A histidine set between an aspartate and a cysteine marks the site considered here, a patch of helices and loops on a C_GCAxxG_C_C family protein from Bacillota. Every structure and binding outcome below is computed, and none comes from an experiment.

The target sequence, possibly one domain of the protein: MTTRERCESAIRYRKNGANCAQSLLAAFADVMGITEAQAMAMGAGLGGGVRSGNICGAVNAPVMILGCACPEMAGSKAKAAEITKEFQRRFTERFRHLNCRELLAEKELQPTDTALELAVGDHCGLLIVSAAEILCGMIGEK

The starting minibinder, 94 residues long: SLVEKYDEYLQYRMDKVQDAIDGLKNADGKDKKKARYELQAAVDHLELLYEIFENEVEYKELNGEKLSKKDKKLRKEIKKRFKKKAKAGKKALQ

Modelled complex:
């Protein structure tokens, strides 16, 4: 799938009531080798930074997806740390924080070109689109 | 403090709910669907952040940390402001 198709899919799930983690897991369910229903179940409790304002669903779900898409993560602690840190670096390059409590209060979030094309302007929608774009870049999807 | 940090964060989200209420009032028939979605999203974000705030205070209390007298008062003021703004947002969606 293309990056735009992944973003569209994630936003479609979000508009149907999914949280950030559910939206991303469902949009990348084929990469994970899981069903849509399994993606929704896995992500259900990850909203709101696991209900405590901690790591955003737009960060924790991508890390799970990377673990499935990048076989070296499962076999090497060093590679797992490296790949996870790279996702975090790209995410914090666009947003100042990893935690949901700060991200929900972050002012002046800038949409990417894809977010503009999809008419996405809300905080969680912008986080989801950026997370999907970063994921696609890291797993080699166009 | 924790409570003071969330006071700032929640006020920002409450202001965004008010902006979305105003946006819905001013939307014409073509733009009304988008304005309703944005108001719903704004209310959802405010409610989520308030839930997170209360969860963090609860965890602090469970770990034996008490809020200062000032922060107890501020928490009550935050709750009142939150309830008023969330109710206003939900009413505008009706």
């Amino acid at each position: 799938m293309t990056t735009r198709e992944r973003c569209e899919s994630a936003i479609r799930y979000r508009k149907n009531g999914a949280n950030c983690a559910q939206s991303l897991l469902a949009a990348f369910a084929d990469v994970m080798g899981i069903t849509e229903a399994q993606a929704m179940a896995m992500g259900a409790g990850l909203g709101g930074g696991v209900r405590s304002g901690n790591i955003c669903g737009a960060v924790n779900a991508p890390v799970m997806i990377l673990g499935c898409a990048c076989p070296e993560m499962a076999g090497s602690k060093a590679k797992a740390a490296e790949i996870t840190k790279e996702f975090q670096r790209r995410f914090t390059e666009r947003f100042r924080h990893l935690n949901c409590r700060e991200l929900l209060a972050e002012k002046e979030l800038q949409p990417t070109d894809t977010a503009l094309e999809l008419a996405v302007g809300d905080h969680c929608g912008l986080l989801i689109v950026s997370a999907a774009e970063i994921l696609c870049g890291m797993i080699g999807e166009k | 403090s924790l409570v003071e940090k969330y006071d700032e964060y929640l006020q920002y989200r409450m202001d965004k709910v008010q902006d979305a209420i105003d946006g819905l009032k001013n939307a014409d028939g073509k733009d009304k669907k988008k304005a309703r979605y944005e108001l719903q999203a704004a209310v959802d974000h405010l409610e989520l952040l308030y839930e997170i705030f209360e969860n963090e205070v609860e965890y602090k209390e469970l770990n034996g940390e008490k809020l200062s007298k000032k922060d107890k008062k501020l928490r009550k003021e935050i709750k009142k402001r939150f309830k008023k703004k969330a109710k206003a947002g939900k009413k505008a969606l009706q």

That histidine is the target's H123. At the start, the binder's first helix reaches it with R13 and rests Y9 and Y12 against target A105. The second helix lays H45, L48 and L49 on target L104, while its E51 and E56 pair with target R51 and R101. Each mutant is made by editing the best binder so far, called the parent.

What happens with A to I at position 41 and E to L at position 51, both in the second helix?

Prediction: The mutant is a far poorer predicted binder. In the parent, A41 sits against target D122 and E51 forms a salt bridge with target R51, but the mutant cannot be placed reliably. A branched side chain may crowd the aspartate, and leucine cannot pair with a charge, though neither edit is tested alone.

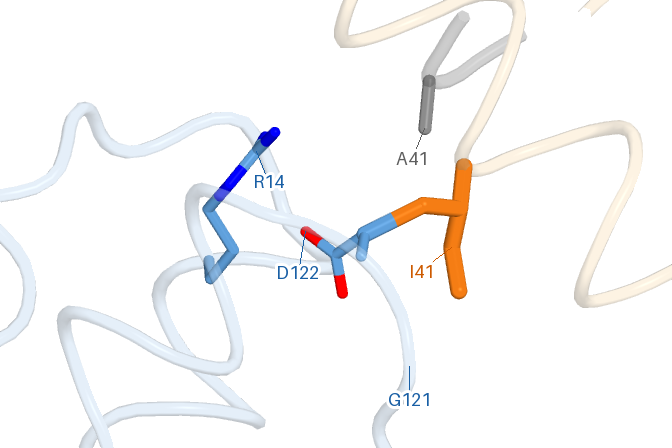
A to I at position 41 near target R14, G121 and D122, with the old side chain gray, the new one orange and target residues blue. In every panel, a dashed line is a polar contact in that particular model; the text follows the consensus of the predictions, so the two can differ.

What about Y to L at position 37 with N to D at position 55, along the same helix?

Prediction: The modelled interface improves, and this mutant becomes the parent. Position 37 gives up its contact with target K15, while position 55 trades a hydrogen bond to the backbone of target R51 for a salt bridge with its side chain. The binder shifts, and its R13 moves from the backbone of target L104 to that of E106 and K107. The new charge pair is a plausible cause, but either edit could contribute.

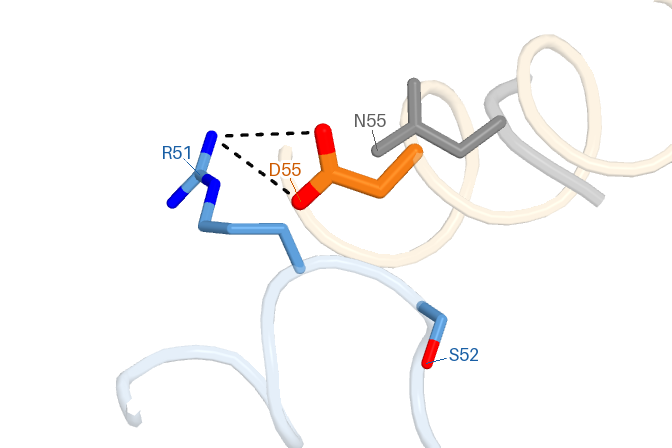
N to D at position 55, with target R51 and S52.

How does R to K at position 13, in the first helix, fare?

Prediction: The edit is computed to be strongly unfavorable. The parent's arginine hydrogen bonds to the backbone of target E106 and K107, and with lysine no dependable arrangement emerges. Both are positive, so arginine's reach and its several hydrogen bond donors probably matter more than charge alone.

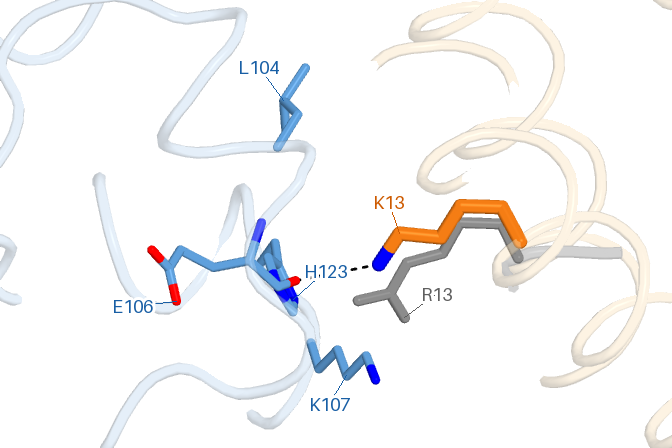
R to K at position 13, with target L104, E106, K107 and H123.

What follows from H to N at position 45, midway along the second helix?

Prediction: The modelled interface improves greatly, and the edit is carried forward. Histidine leans on target H123 and bonds to the backbone of L104. Asparagine instead nestles against target D122 and H123, hydrogen bonding to both the backbone and side chain of H123. The binder also gains bonds from Y12 to target E108 and from R13 to target H123, suggesting that the compact amide lets both helices settle.

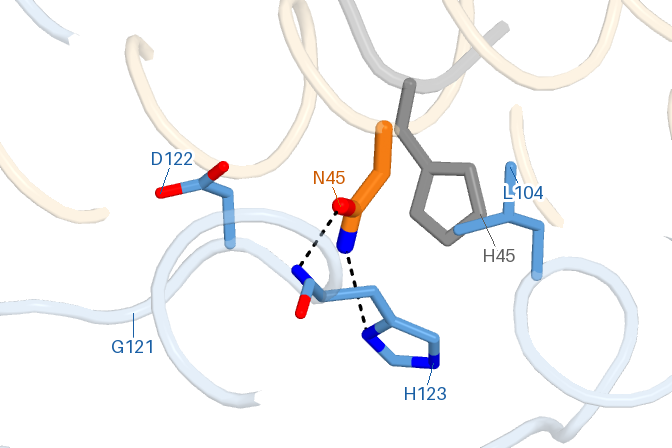
H to N at position 45, with target L104, G121, D122 and H123.

What if N to H at position 45 accompanies D to N at position 55?

Prediction: Restoring these starting residues gives a much poorer predicted binder. Histidine touches more target residues and bonds to D122, but both bonds from position 45 to target H123 disappear, as does the salt bridge from position 55 to target R51. The kind of contact seems to matter more than the breadth.

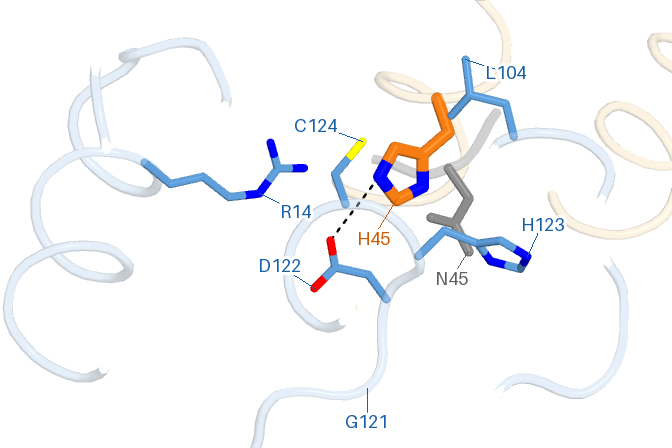
N to H at position 45, with target R14, L104, G121, D122, H123 and C124.

How do Y to M at position 12 and D to E at position 55, one in each helix, turn out?

Prediction: The modelled interface deteriorates sharply. Methionine still lies against target K107 but lacks tyrosine's hydrogen bond to E108, which now pairs with binder K16. Glutamate keeps the salt bridge to target R51. The missing hydroxyl, the longer and more flexible acid, or both may be responsible.

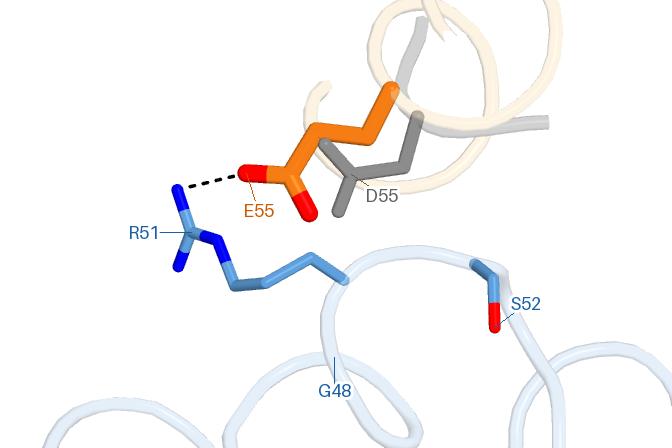
D to E at position 55, with target G48, R51 and S52.

What comes of Y to F at position 9, in the first helix, with D to L at position 55?

Prediction: The pair is computed to be highly unfavorable. The parent's Y9 rests on target A105 and its D55 pairs with target R51, whereas the mutant's placement is uncertain. Putting a hydrocarbon where an acid meets arginine is a likely cost, though the lost tyrosine hydroxyl may count too.

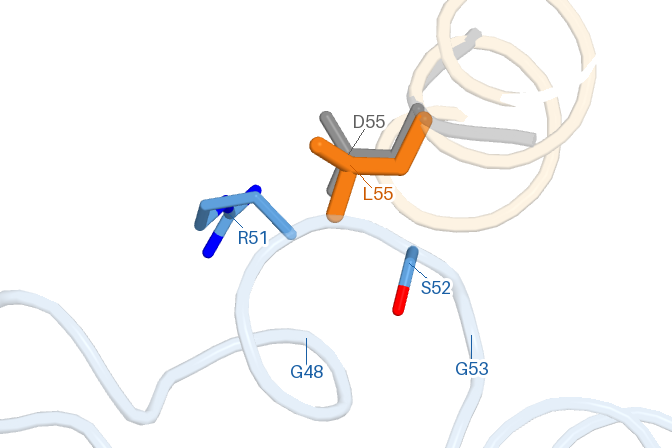
D to L at position 55, laid onto the parent's pose, with target G48, R51, S52 and G53.

What does D to E at position 44, in the second helix, do?

Prediction: The mutant is a poorer predicted binder. Either acid lies against target D122, so lengthening the side chain leaves two negative charges close together. Binder R13 also loses its bond to the backbone of target K107, perhaps through a small change in seating.

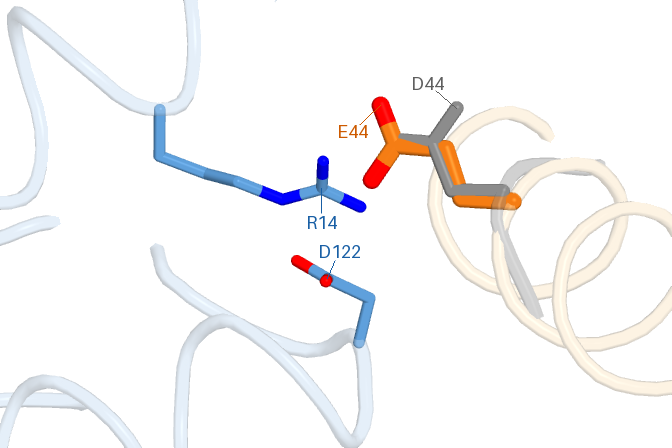
D to E at position 44, with target R14 and D122.

And L to F at position 48, one turn farther along?

Prediction: The edit is computed to be about neutral, and the parent stays. Leucine contacts target L104 and C124, and phenylalanine keeps both while reaching G48. There appears to be room for a ring, but little reward for filling it.

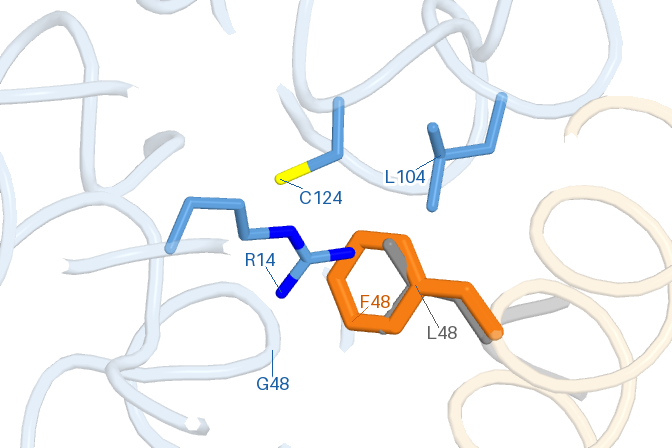
L to F at position 48, with target R14, G48, L104 and C124.

What happens with L to I at position 49 and E to P at position 56, both in the second helix?

Prediction: The modelled interface deteriorates severely. Isoleucine preserves the contact with target L104, but proline abandons the salt bridge to target R101 and touches S52 instead. The bond from binder Y12 to target E108 also goes. Proline removes a charge and tends to disrupt helices, making it the likelier cause, although its effect is not isolated.

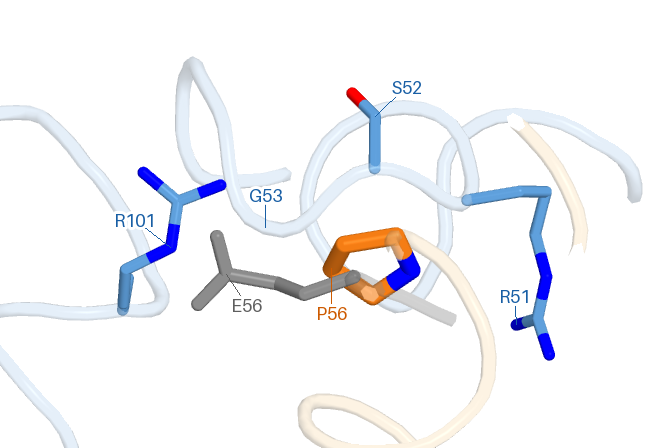
E to P at position 56, with target R51, S52, G53 and R101.

How about L to F at position 37 and Y to Q at position 59, toward opposite ends of that helix?

Prediction: The result is a far poorer predicted binder. Leucine only grazes target A119, whereas phenylalanine meets target R14, K15 and D122. Glutamine loses tyrosine's contact with target S52. The binder shifts and its R13 lets go of the target K107 backbone, so the added packing may come at the expense of the fit elsewhere.

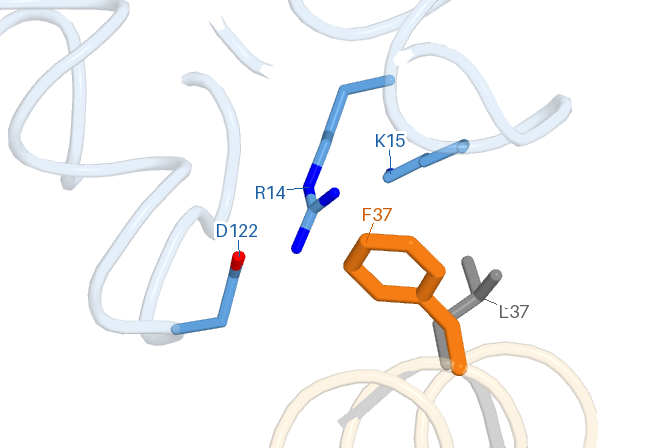
L to F at position 37, the parent laid onto the new pose, with target R14, K15 and D122.

What is the effect of Y to E at position 6, early in the first helix?

Prediction: The edit is computed to be unfavorable. Both side chains merely brush target R101, and glutamate forms no salt bridge with it. Binder R13 loses its bond to the target K107 backbone, but the contacts at position 6 do not explain the result.

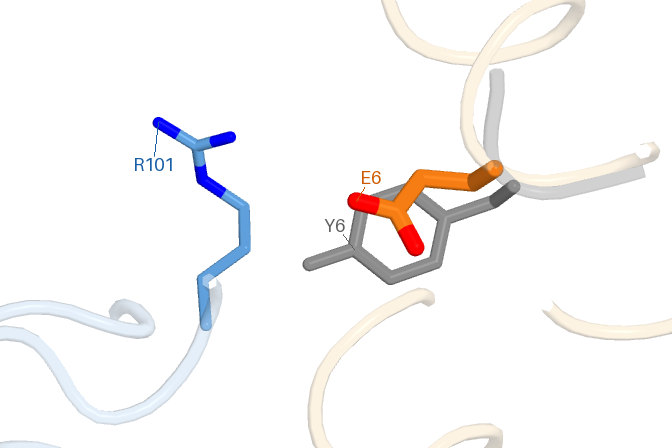
Y to E at position 6, with target R101.

Where does N to Y at position 45 lead?

Prediction: This mutant is a much poorer predicted binder. Asparagine's hydrogen bonds to target H123 give way to a complex with no trustworthy pose. Taken with the histidine results, this suggests that a small amide fits beside target D122 and H123 better than a ring, even a polar one.

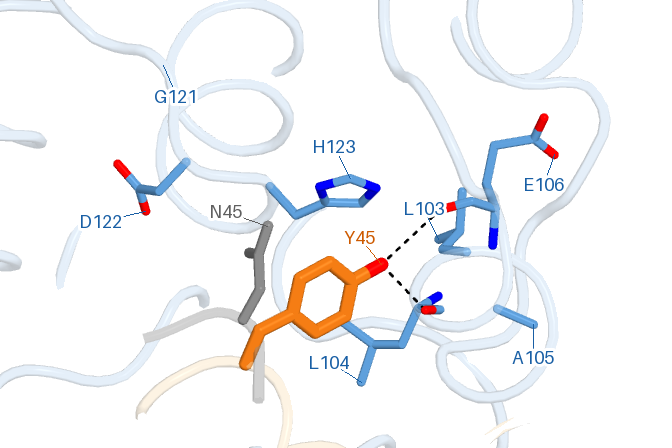
N to Y at position 45, with target L103, L104, A105, E106, G121, D122 and H123.

How does Y to L at position 12 fare?

Prediction: The modelled interface deteriorates. Like methionine earlier, leucine stays against target K107 but cannot hydrogen bond to E108. Binder K16 again forms a salt bridge with that glutamate, apparently without making up for tyrosine's ring and hydroxyl.

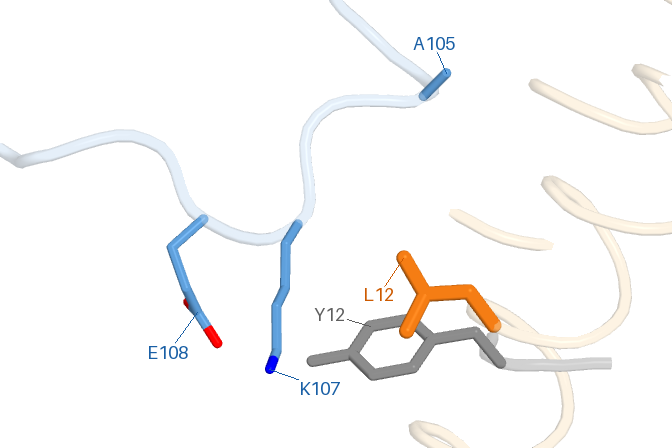
Y to L at position 12, with target A105, K107 and E108.

What follows from L to S at position 48 with E to I at position 65, in a binder loop?

Prediction: The pair is computed to be favorable, and both edits enter the parent. Serine only skims target R14, L104 and C124, giving up leucine's packing, while binder I52 gains contact with target C100. Position 65 has no lasting contact before or after. A smaller residue at 48 might let the helix settle, but phenylalanine is tolerated there too, and the contacts do not reveal which edit helps.

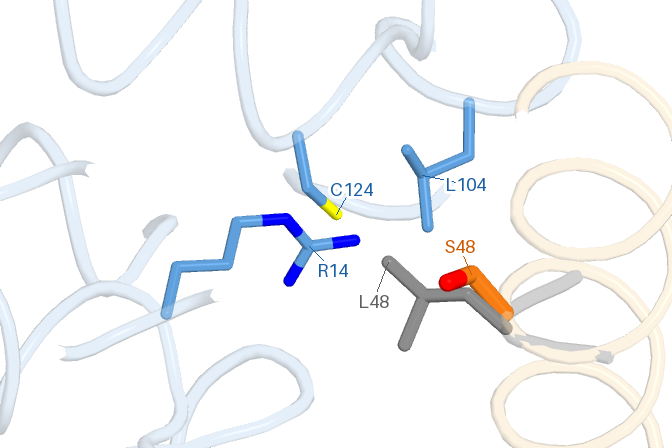
L to S at position 48, with target R14, L104 and C124.

What if Y to M at position 12 comes with R to D at position 13?

Prediction: The modelled interface deteriorates greatly. The parent's two residues together engage target E106, K107, E108 and H123, and neither replacement keeps a stable contact. Aspartate is short and cannot donate arginine's hydrogen bonds, and it may also be repelled by the glutamates of this target loop.

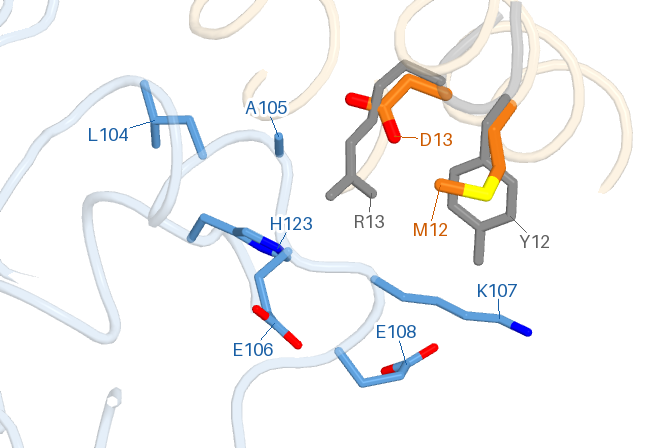
R to D at position 13 and Y to M at position 12, with target L104, A105, E106, K107, E108 and H123.

What does E to K at position 51 do?

Prediction: The modelled interface fares about the same, and the parent is kept. The salt bridge to target R51 dwindles to a glancing touch, and binder I52 loses contact with target C100. These losses do not explain the even outcome, though binder D55 may be partner enough for that arginine.

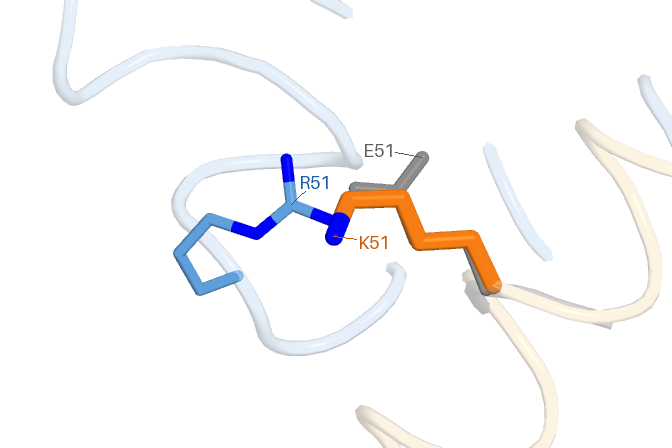
E to K at position 51, with target R51.

The best design overall carries Y to L at position 37, H to N at 45, L to S at 48, N to D at 55 and E to I at 65. It is a far better predicted binder than the start, with a confidently modelled interface.

Its sequence: SLVEKYDEYLQYRMDKVQDAIDGLKNADGKDKKKARLELQAAVDNLESLYEIFEDEVEYKELNGIKLSKKDKKLRKEIKKRFKKKAKAGKKALQ

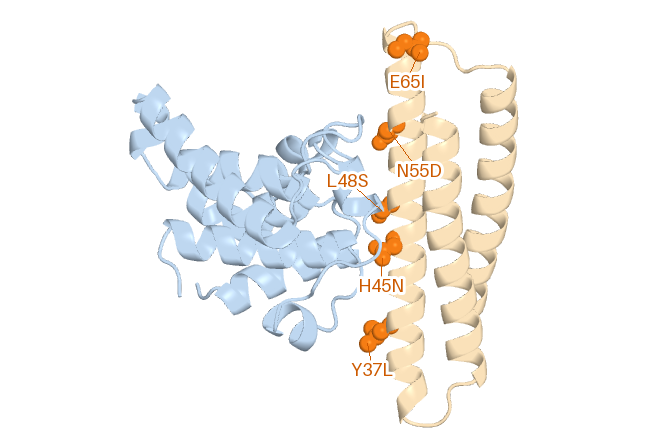
The whole final complex, with the target pale blue, the binder pale orange and side chains that differ from the start as orange spheres.

Against this target, the predictions favor well-placed polar groups over added bulk. The clearest preferences in the binder are a small amide at 45 to hydrogen bond with target H123, arginine at 13 to reach that histidine and the backbone of target E106 and K107, and tyrosine at 12 to lie on target K107 and bond to E108. Aspartate at 55 and glutamate at 56 appear to suit target R51 and R101, though that evidence comes from paired edits. Binder Y9, A41, L49, I52 and Y59 supply the surrounding packing, while positions 48 and 51 accept quite different side chains.

The predictions disfavor rings at 45, lysine at 13, leucine at 12 and glutamate at 6 or 44. With less certainty, since each comes with another edit, they also argue against aspartate at 13, extra bulk at 41, a hydrophobic residue at 55 and proline in the helix at 56.